Substitutions in a minibinder against an IS110-like transposase domain

The target is the transposase IS110-like N-terminal domain-containing protein from Lactobacillales.

Target sequence: MDLLKTVFGIDVSSRKSNVCIMVNGQKVNDYAISNDMVGFNQLLGDLKQVTNPQIIFEATGVYSRRLQAFLDMHELRYVMMNPLEAKRKRSQKKDKG

Starting binder sequence: HPVLDAIEAQLAEAQALGGTPERLAGLYKAAVRLVDLYAEAEMVKRRARREGSREGEREIREADRAQRRIRRLYRAVMRFVRANQ

The two are predicted to dock like this:
């Protein structure tokens, strides 16, 4: 039962990741974190304030692995899109334009 | 697994003797190391899944076992660090 749908979309890059928080499809926050324990703990603080957040990011190889491991070790559920799936999602966003 | 054994000993020492700032900083570095070790084990599993061999199946089980130990240790370390900050 999803009365409030909060999505954390994370765009992972080498040193920083952009976090976009959507509530019921509306962007409510957009910020950057370092791609390390400091940034990940900032993200965790926000995640703990949300019931059943959906976390989604692209599988970008070496850059996304730290985030994935951090989330796994905190027992947080996430969706990791492969490159083909992520490309499809970006195309859908452009169409909404 | 000598790295995990060393981190376990480090935590046990801090639990017994107290979380001085120096011990907490060391444990935080250990937690960072555990995140990387977990990620390394995940890489092993991804490669082994692509291969699909019997040796790959064994590697997946070993990596899974390592990941469970890593996660348990990580949670213990972070619980101690948070409680002593």
């Amino acid at each position: 039962m999803d009365l409030l749908k909060t999505v954390f979309g994370i765009d992972v890059s080498s040193r920083k990741s952009n976090v976009c928080i959507m509530v019921n499809g509306q962007k409510v926050n957009d910020y950057a974190i370092s791609n390390d324990m400091v940034g990940f703990n900032q993200l965790l603080g926000d995640l703990k304030q949300v019931t059943n957040p959906q976390i989604i990011f692209e599988a970008t190889g070496v850059y996304s692995r730290r985030l994935q491991a951090f989330l796994d070790m905190h027992e947080l559920r996430y969706v990791m899109m492969n490159p083909l799936e992520a490309k499809r999602k970006r195309s859908q966003k452009k169409d909404k334009g | 697994h000598p790295v995990l054994d060393a981190i376990e000993a480090q935590l046990a020492e801090a639990q017994a003797l107290g979380g001085t700032p120096e011990r907490l900083a060391g444990l935080y570095k250990a937690a960072v190391r555990l995140v990387d070790l977990y990620a390394e084990a995940e890489m092993v599993k991804r490669r082994a899944r692509r291969e699909g061999s019997r040796e790959g199946e064994r590697e997946i089980r070993e990596a899974d076992r390592a990941q469970r130990r890593i996660r348990r240790l990580y949670r213990a370390v972070m619980r101690f660090v948070r409680a002593n900050q």

Every structure and every change in binding described here is computed by a model rather than measured.

How does R71->T, in the binder's third helix, rate as a modification to the starting design? Very harmful, the model predicts. R71 only grazes the target's D72 and M73, yet with threonine there the model cannot place the binder reliably. Such light contact does not explain so large a loss. The starting design remains the baseline, the best design so far, against which each trial is judged.

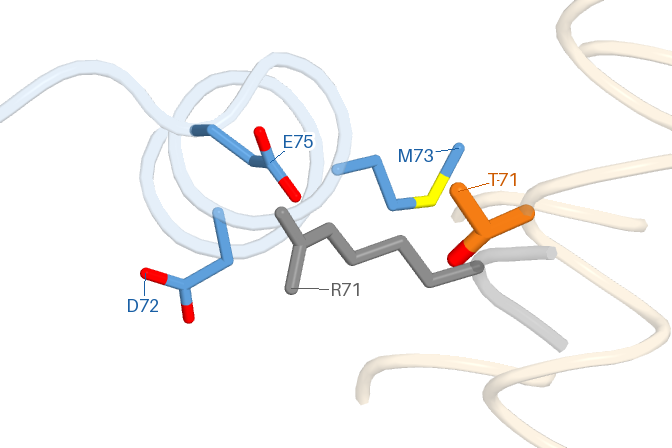
R71->T is shown with the old side chain in gray, the new one in orange, and target residues D72, M73 and E75 in blue. Throughout, dashed lines are the polar contacts of just the one model drawn; the text counts only contacts that most of the models share.

What verdict describes the predicted binding consequence of R46->W, in the binder's second helix? Decline. R46 lies near the target's R65, so removing one of two like charges might seem helpful, but the tryptophan variant has no dependable bound arrangement. A bulky ring may fit poorly beside this polar part of the target. Arginine stays.

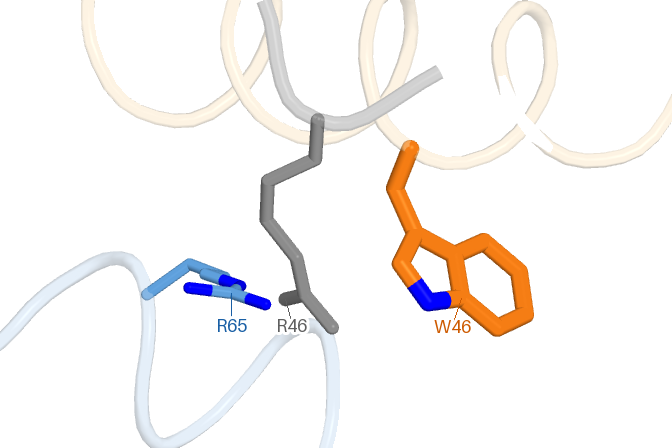
R46->W is shown beside the target's R65.

Would you keep or drop A39->W, in the binder's second helix? Drop it; predicted binding suffers badly. The small methyl group of A39 rests against the target's R65, and with tryptophan in its place the model settles on no convincing complex. There is probably too little room for a large, rigid side chain.

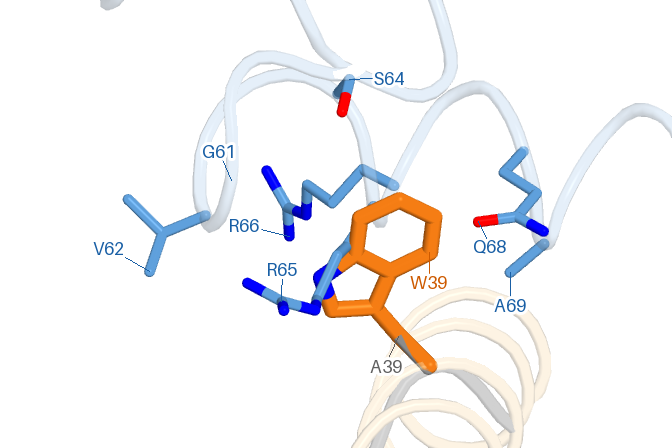
A39->W is shown with the designs superimposed, among target residues including V62, R65, R66 and A69.

How is the thermodynamic favourability of binding affected by Y28->N, in the binder's second helix? It is predicted to rise sharply, and this variant becomes the baseline. Y28 lies against the target's M37 and hydrogen bonds to its N41. Asparagine gives up that bond but still touches M37. Meanwhile the binder's A31 gains contact with target M37, and its V32 with target D36 and R66. The shorter side chain seems to let the helix sit more snugly, which may be worth more than the hydrogen bond.

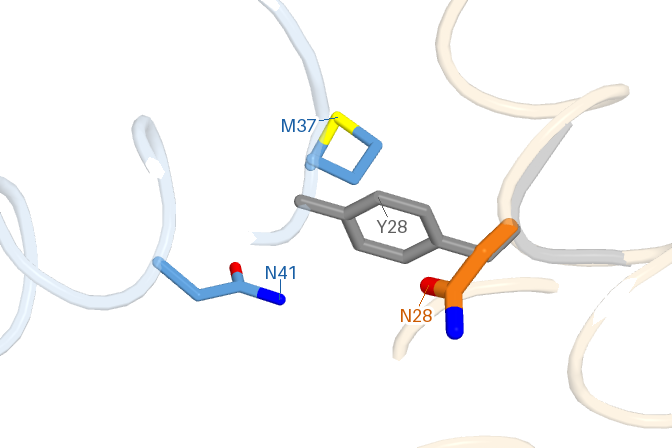
Y28->N is shown with the designs superimposed, next to the target's M37 and N41.

Could you say whether V32->L, one turn further along the same helix, is a favourable change? Yes, it is predicted to be favourable, and L32 joins N28 in the baseline. Valine and leucine both nestle against the target's D36, M37 and R66. Since the partners are unchanged, the gain may come from leucine filling the space more fully, or from its greater preference for a helical backbone.

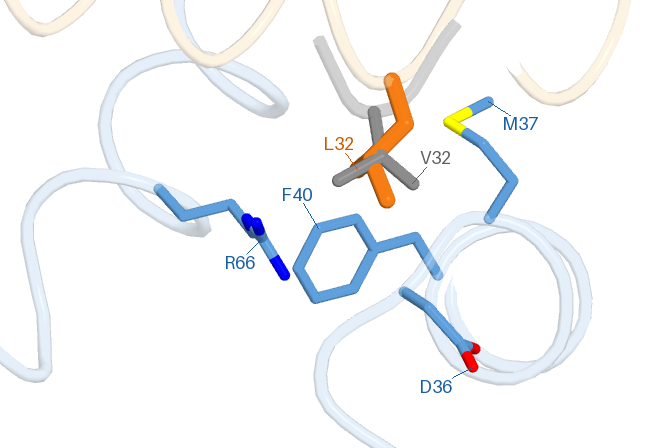
V32->L is shown among the target's D36, M37, F40 and R66.

True or false: with L32->R, the binder is expected to bind less well than the baseline? True, and by a wide margin. Arginine retains contact with the target's M37 but loses its D36 and R66, and the binder's M78 also comes away from M37. No salt bridge with target D36 appears, and a positive charge near target R66 is plausibly unwelcome. Leucine is retained.

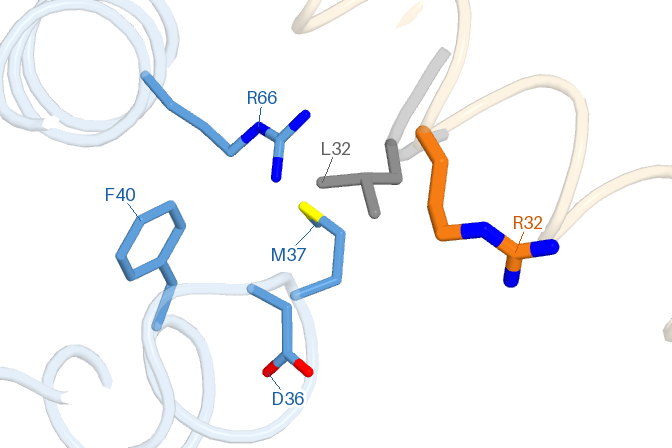
L32->R is shown with target residues D36, M37, F40 and R66.

How would you rate L32->S at the same binder position? Harmful, according to the prediction, so the baseline stands. Serine makes a hydrogen bond to the target's R66 but gives up leucine's packing against target D36, M37 and R66. The binder's A31 and M78 lose touch with M37 as well. The new polar bond apparently cannot repay the lost packing.

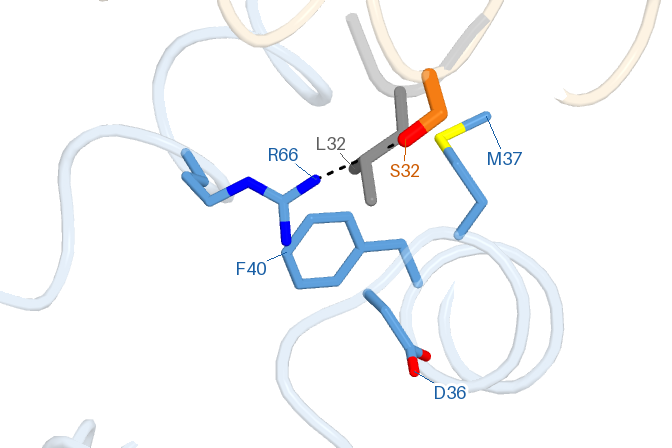
L32->S is shown near the target's D36, M37, F40 and R66.

What is the predicted effect on binding of Y74->K, in the binder's third helix? None. Like tyrosine, lysine leans on the target's M37 and M73 and hydrogen bonds to its H74. It trades packing on target H74 for packing on F70, while the binder's V35 loses target M73. Lysine's hydrocarbon stem and polar tip may mimic tyrosine's ring and hydroxyl. The baseline keeps Y74.

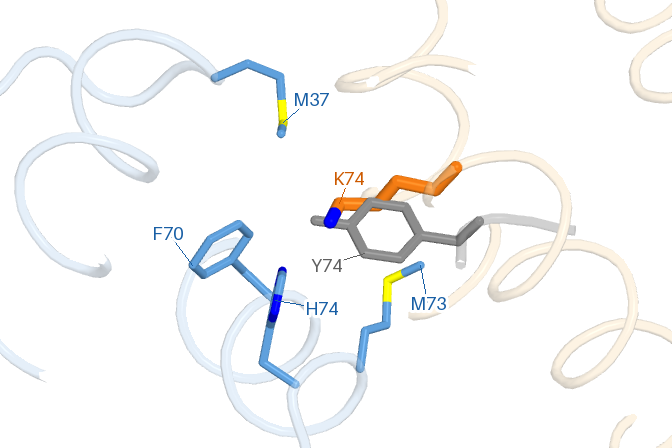
Y74->K is shown with the target's M37, F70, M73 and H74.

Should L32->Y, in the binder's second helix, be kept or dropped? Dropped; modelled binding is far weaker. Tyrosine preserves leucine's contacts with the target's D36, M37 and R66, and adds hydrogen bonds to R66 and to the backbone of target N35. However, the binder's A31 and M78 both part from M37. The ring may wedge the neighbouring surfaces apart, so a residue can look better connected while the whole interface suffers.

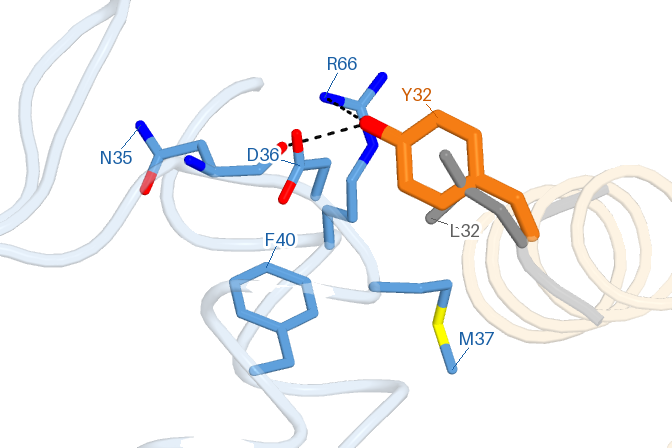
L32->Y is shown among the target's N35, D36, M37, F40 and R66.

What does V35->D, in the binder's second helix, do to the favourability of binding? It goes down steeply in the prediction, and valine stays. In the baseline, V35 is tucked against the target's R66, A69, F70 and M73, whereas the aspartate variant cannot be positioned with any certainty. Burying a charge in this largely nonpolar patch probably costs too much, even with R66 nearby.

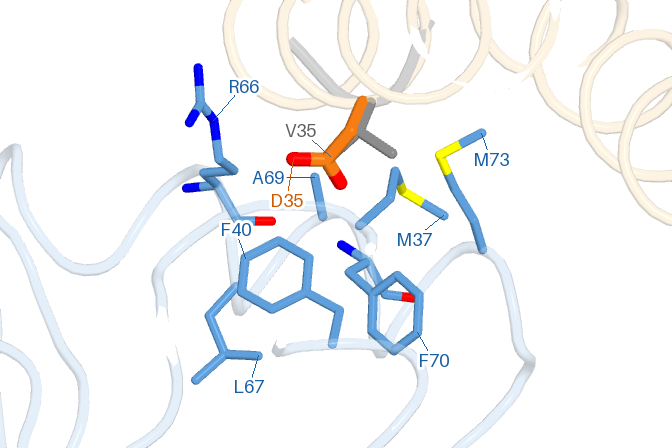
V35->D is shown with the designs superimposed, amid target residues including R66, A69, F70 and M73.

Is A31->Y, in the binder's second helix, a favourable change for binding? No, it is predicted to be strongly unfavourable and is not carried forward. Alanine touches the target's M37; tyrosine reaches its F40 too, and the binder's V81 picks up M37. But the binder's L32 loses M37, and its V35 loses target A69 and F70. The added bulk seems to disturb contacts more valuable than those it creates.

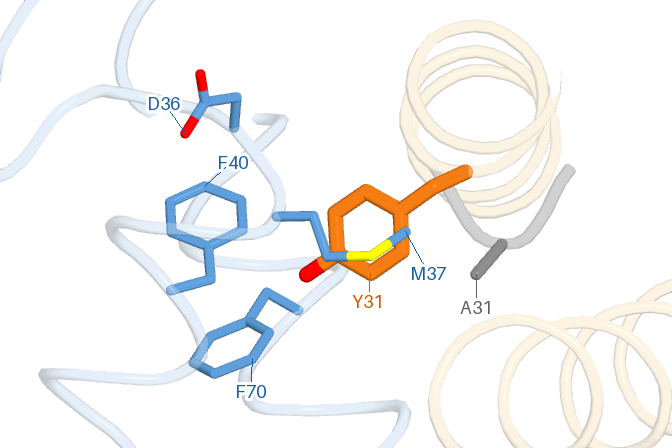
A31->Y is shown with the target's D36, M37, F40 and F70.

True or false: A39->M, in the binder's second helix, leaves predicted binding weaker than the baseline's? False; it is about the same, and alanine stays. Methionine extends alanine's contact with the target's R65 to its V62 and R66. The binder's R71 gains a hydrogen bond to the backbone of target D72, but its Y38 loses D72 and its R46 nears the like-charged R65. These shifts may cancel. A flexible chain can apparently find room where tryptophan cannot.

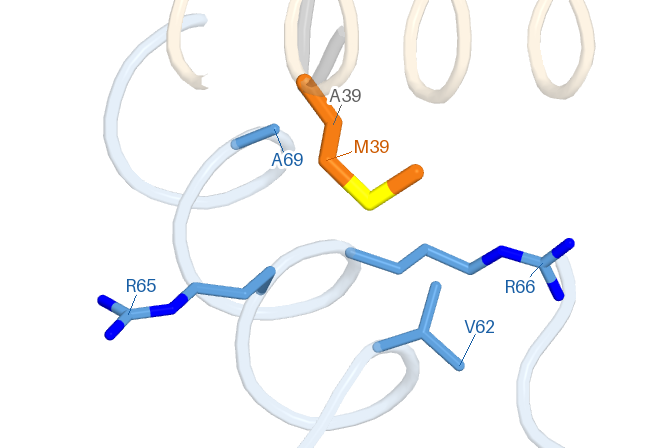
A39->M is shown beside the target's V62, R65, R66 and A69.

How does I70->L, in the binder's third helix, rate as a modification? Neutral, by the model's estimate. Both of these similar nonpolar residues merely brush the target's M73. Hydrogen bonds appear from the binder's R46 to target Q68 and from its R71 to the backbone of target D72, without a clear predicted benefit. I70 remains.

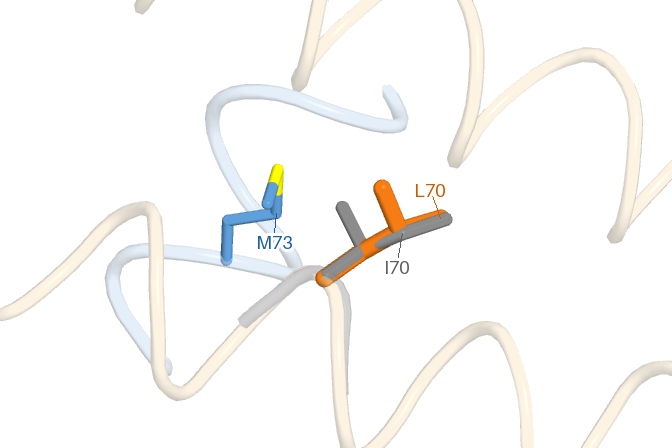
I70->L is shown near the target's M73.

Which verdict sums up the expected binding consequence of M43->Y, in the binder's second helix? None. Methionine and tyrosine each lie against the target's R65. Arginine offers a hydrocarbon stem and a flat charged end, so either a flexible chain or a ring can plausibly rest on it here. The baseline keeps M43.

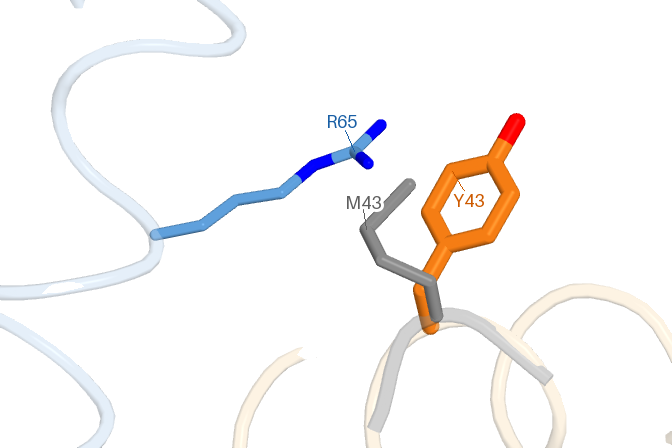
M43->Y is shown next to the target's R65.

Would you keep or drop A39->F, in the binder's second helix? Drop it; predicted binding falls a long way. Phenylalanine touches the target's R65 just as alanine does, and the binder's Y38 loses target D72. That same loss accompanies the neutral A39->M, so the contacts alone do not account for the decline. Together with the tryptophan result, it suggests a cramped site that admits a flexible chain but not a rigid ring.

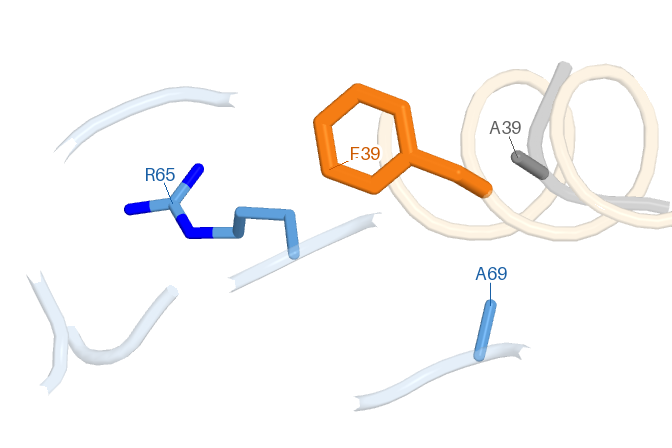
A39->F is shown beside the target's R65 and A69.

How is the favourability of binding affected by A48->G, further along the binder's second helix? It is predicted to go up, and G48 enters the baseline. Neither residue makes lasting contact with the target. Elsewhere, the binder's R46 gains a hydrogen bond to target Q68, and its V35 loses target M73. Glycine usually loosens a helix and may permit a small adjustment, but the contacts do not explain the gain: the same Q68 bond appears with the neutral I70->L.

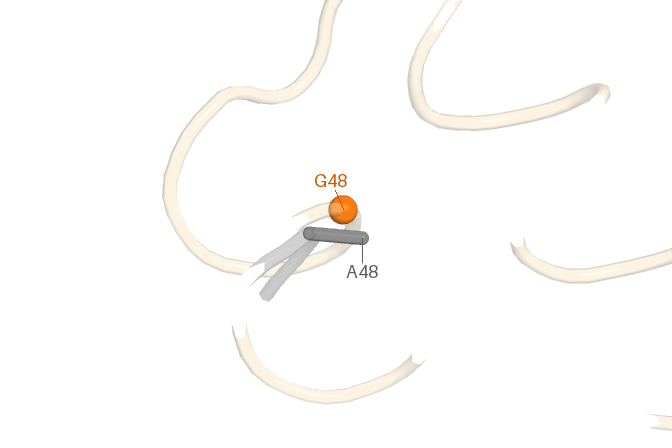
A48->G is shown with no target residue near enough to be drawn.

Could you say whether R46->M, in the binder's second helix, is a favourable change? It is predicted to be neutral, and arginine stays. R46 hydrogen bonds to the target's Q68, whereas methionine has no consistent partner on the target. That bond therefore seems to contribute little, perhaps because water can satisfy the same polar groups.

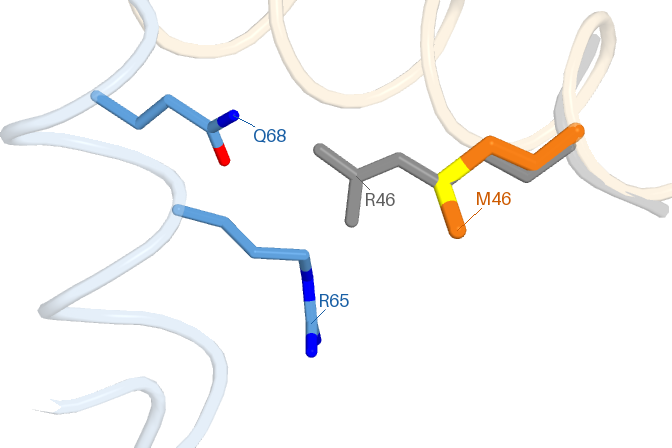
R46->M is shown near the target's R65 and Q68.

True or false: with L34->Q, in its second helix, the binder no longer binds as well as the baseline? False; it is predicted to bind about as well, and L34 remains. Both side chains only skim the target's M73, and the binder's V35 regains contact with that residue. A position on the fringe of the interface can apparently accept a polar substitution.

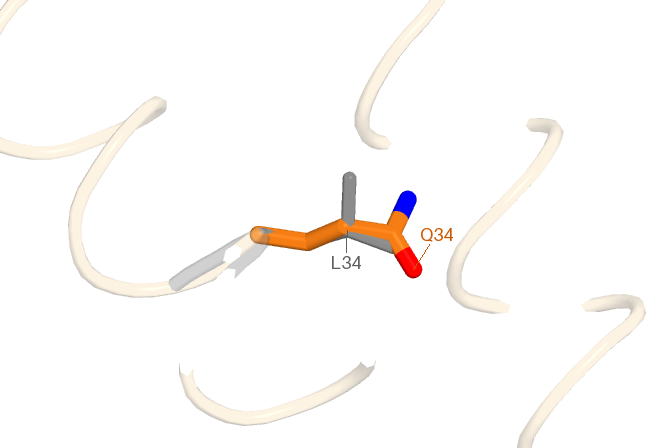
L34->Q is shown without target residues, as none lies close enough to be drawn.

The best design overall carries Y28->N, V32->L and A48->G. It is predicted to bind far better than the starting design, and its interface is modelled with confidence.

Final binder sequence: HPVLDAIEAQLAEAQALGGTPERLAGLNKAALRLVDLYAEAEMVKRRGRREGSREGEREIREADRAQRRIRRLYRAVMRFVRANQ

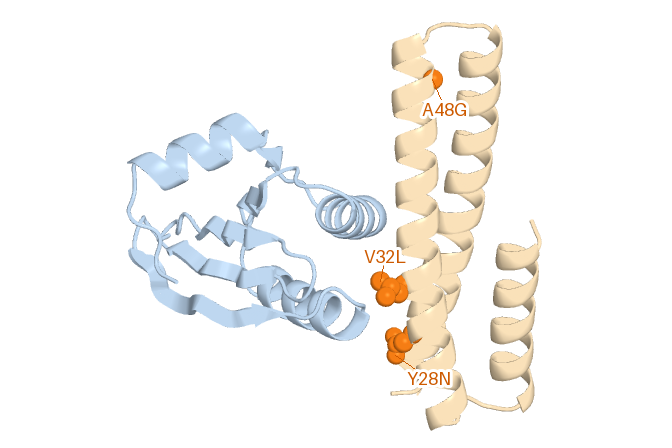
The whole final complex is shown with the target in pale blue, the binder in pale orange, and the side chains that differ from the start as orange spheres.

The predictions favour a binder whose second helix fits closely against the target's M37, R66, A69 and F70. The core of that fit is a pair of moderately sized nonpolar side chains, leucine at binder position 32 and valine at 35. Around them, compact residues are preferred: asparagine over tyrosine at 28, and alanine at 31 and 39, although 39 also accepts methionine. Binder position 74 works with tyrosine or lysine, each offering a nonpolar body to target M37 and M73 and a polar tip to H74. The binder's Y38 and M78 add packing, and its D36 and R75 form salt bridges with target R66 and E75 respectively, though no trial varies these four. Glycine at 48 and arginine at 71 are favoured for reasons the contacts leave unclear, while positions 34, 43 and 70 tolerate the substitutions tried.

The predictions argue against aromatic rings at binder positions 28, 31, 32, 39 and 46, against arginine or serine at 32, and against aspartate at 35. On this surface, they generally favour close packing across neighbouring residues over an extra hydrogen bond.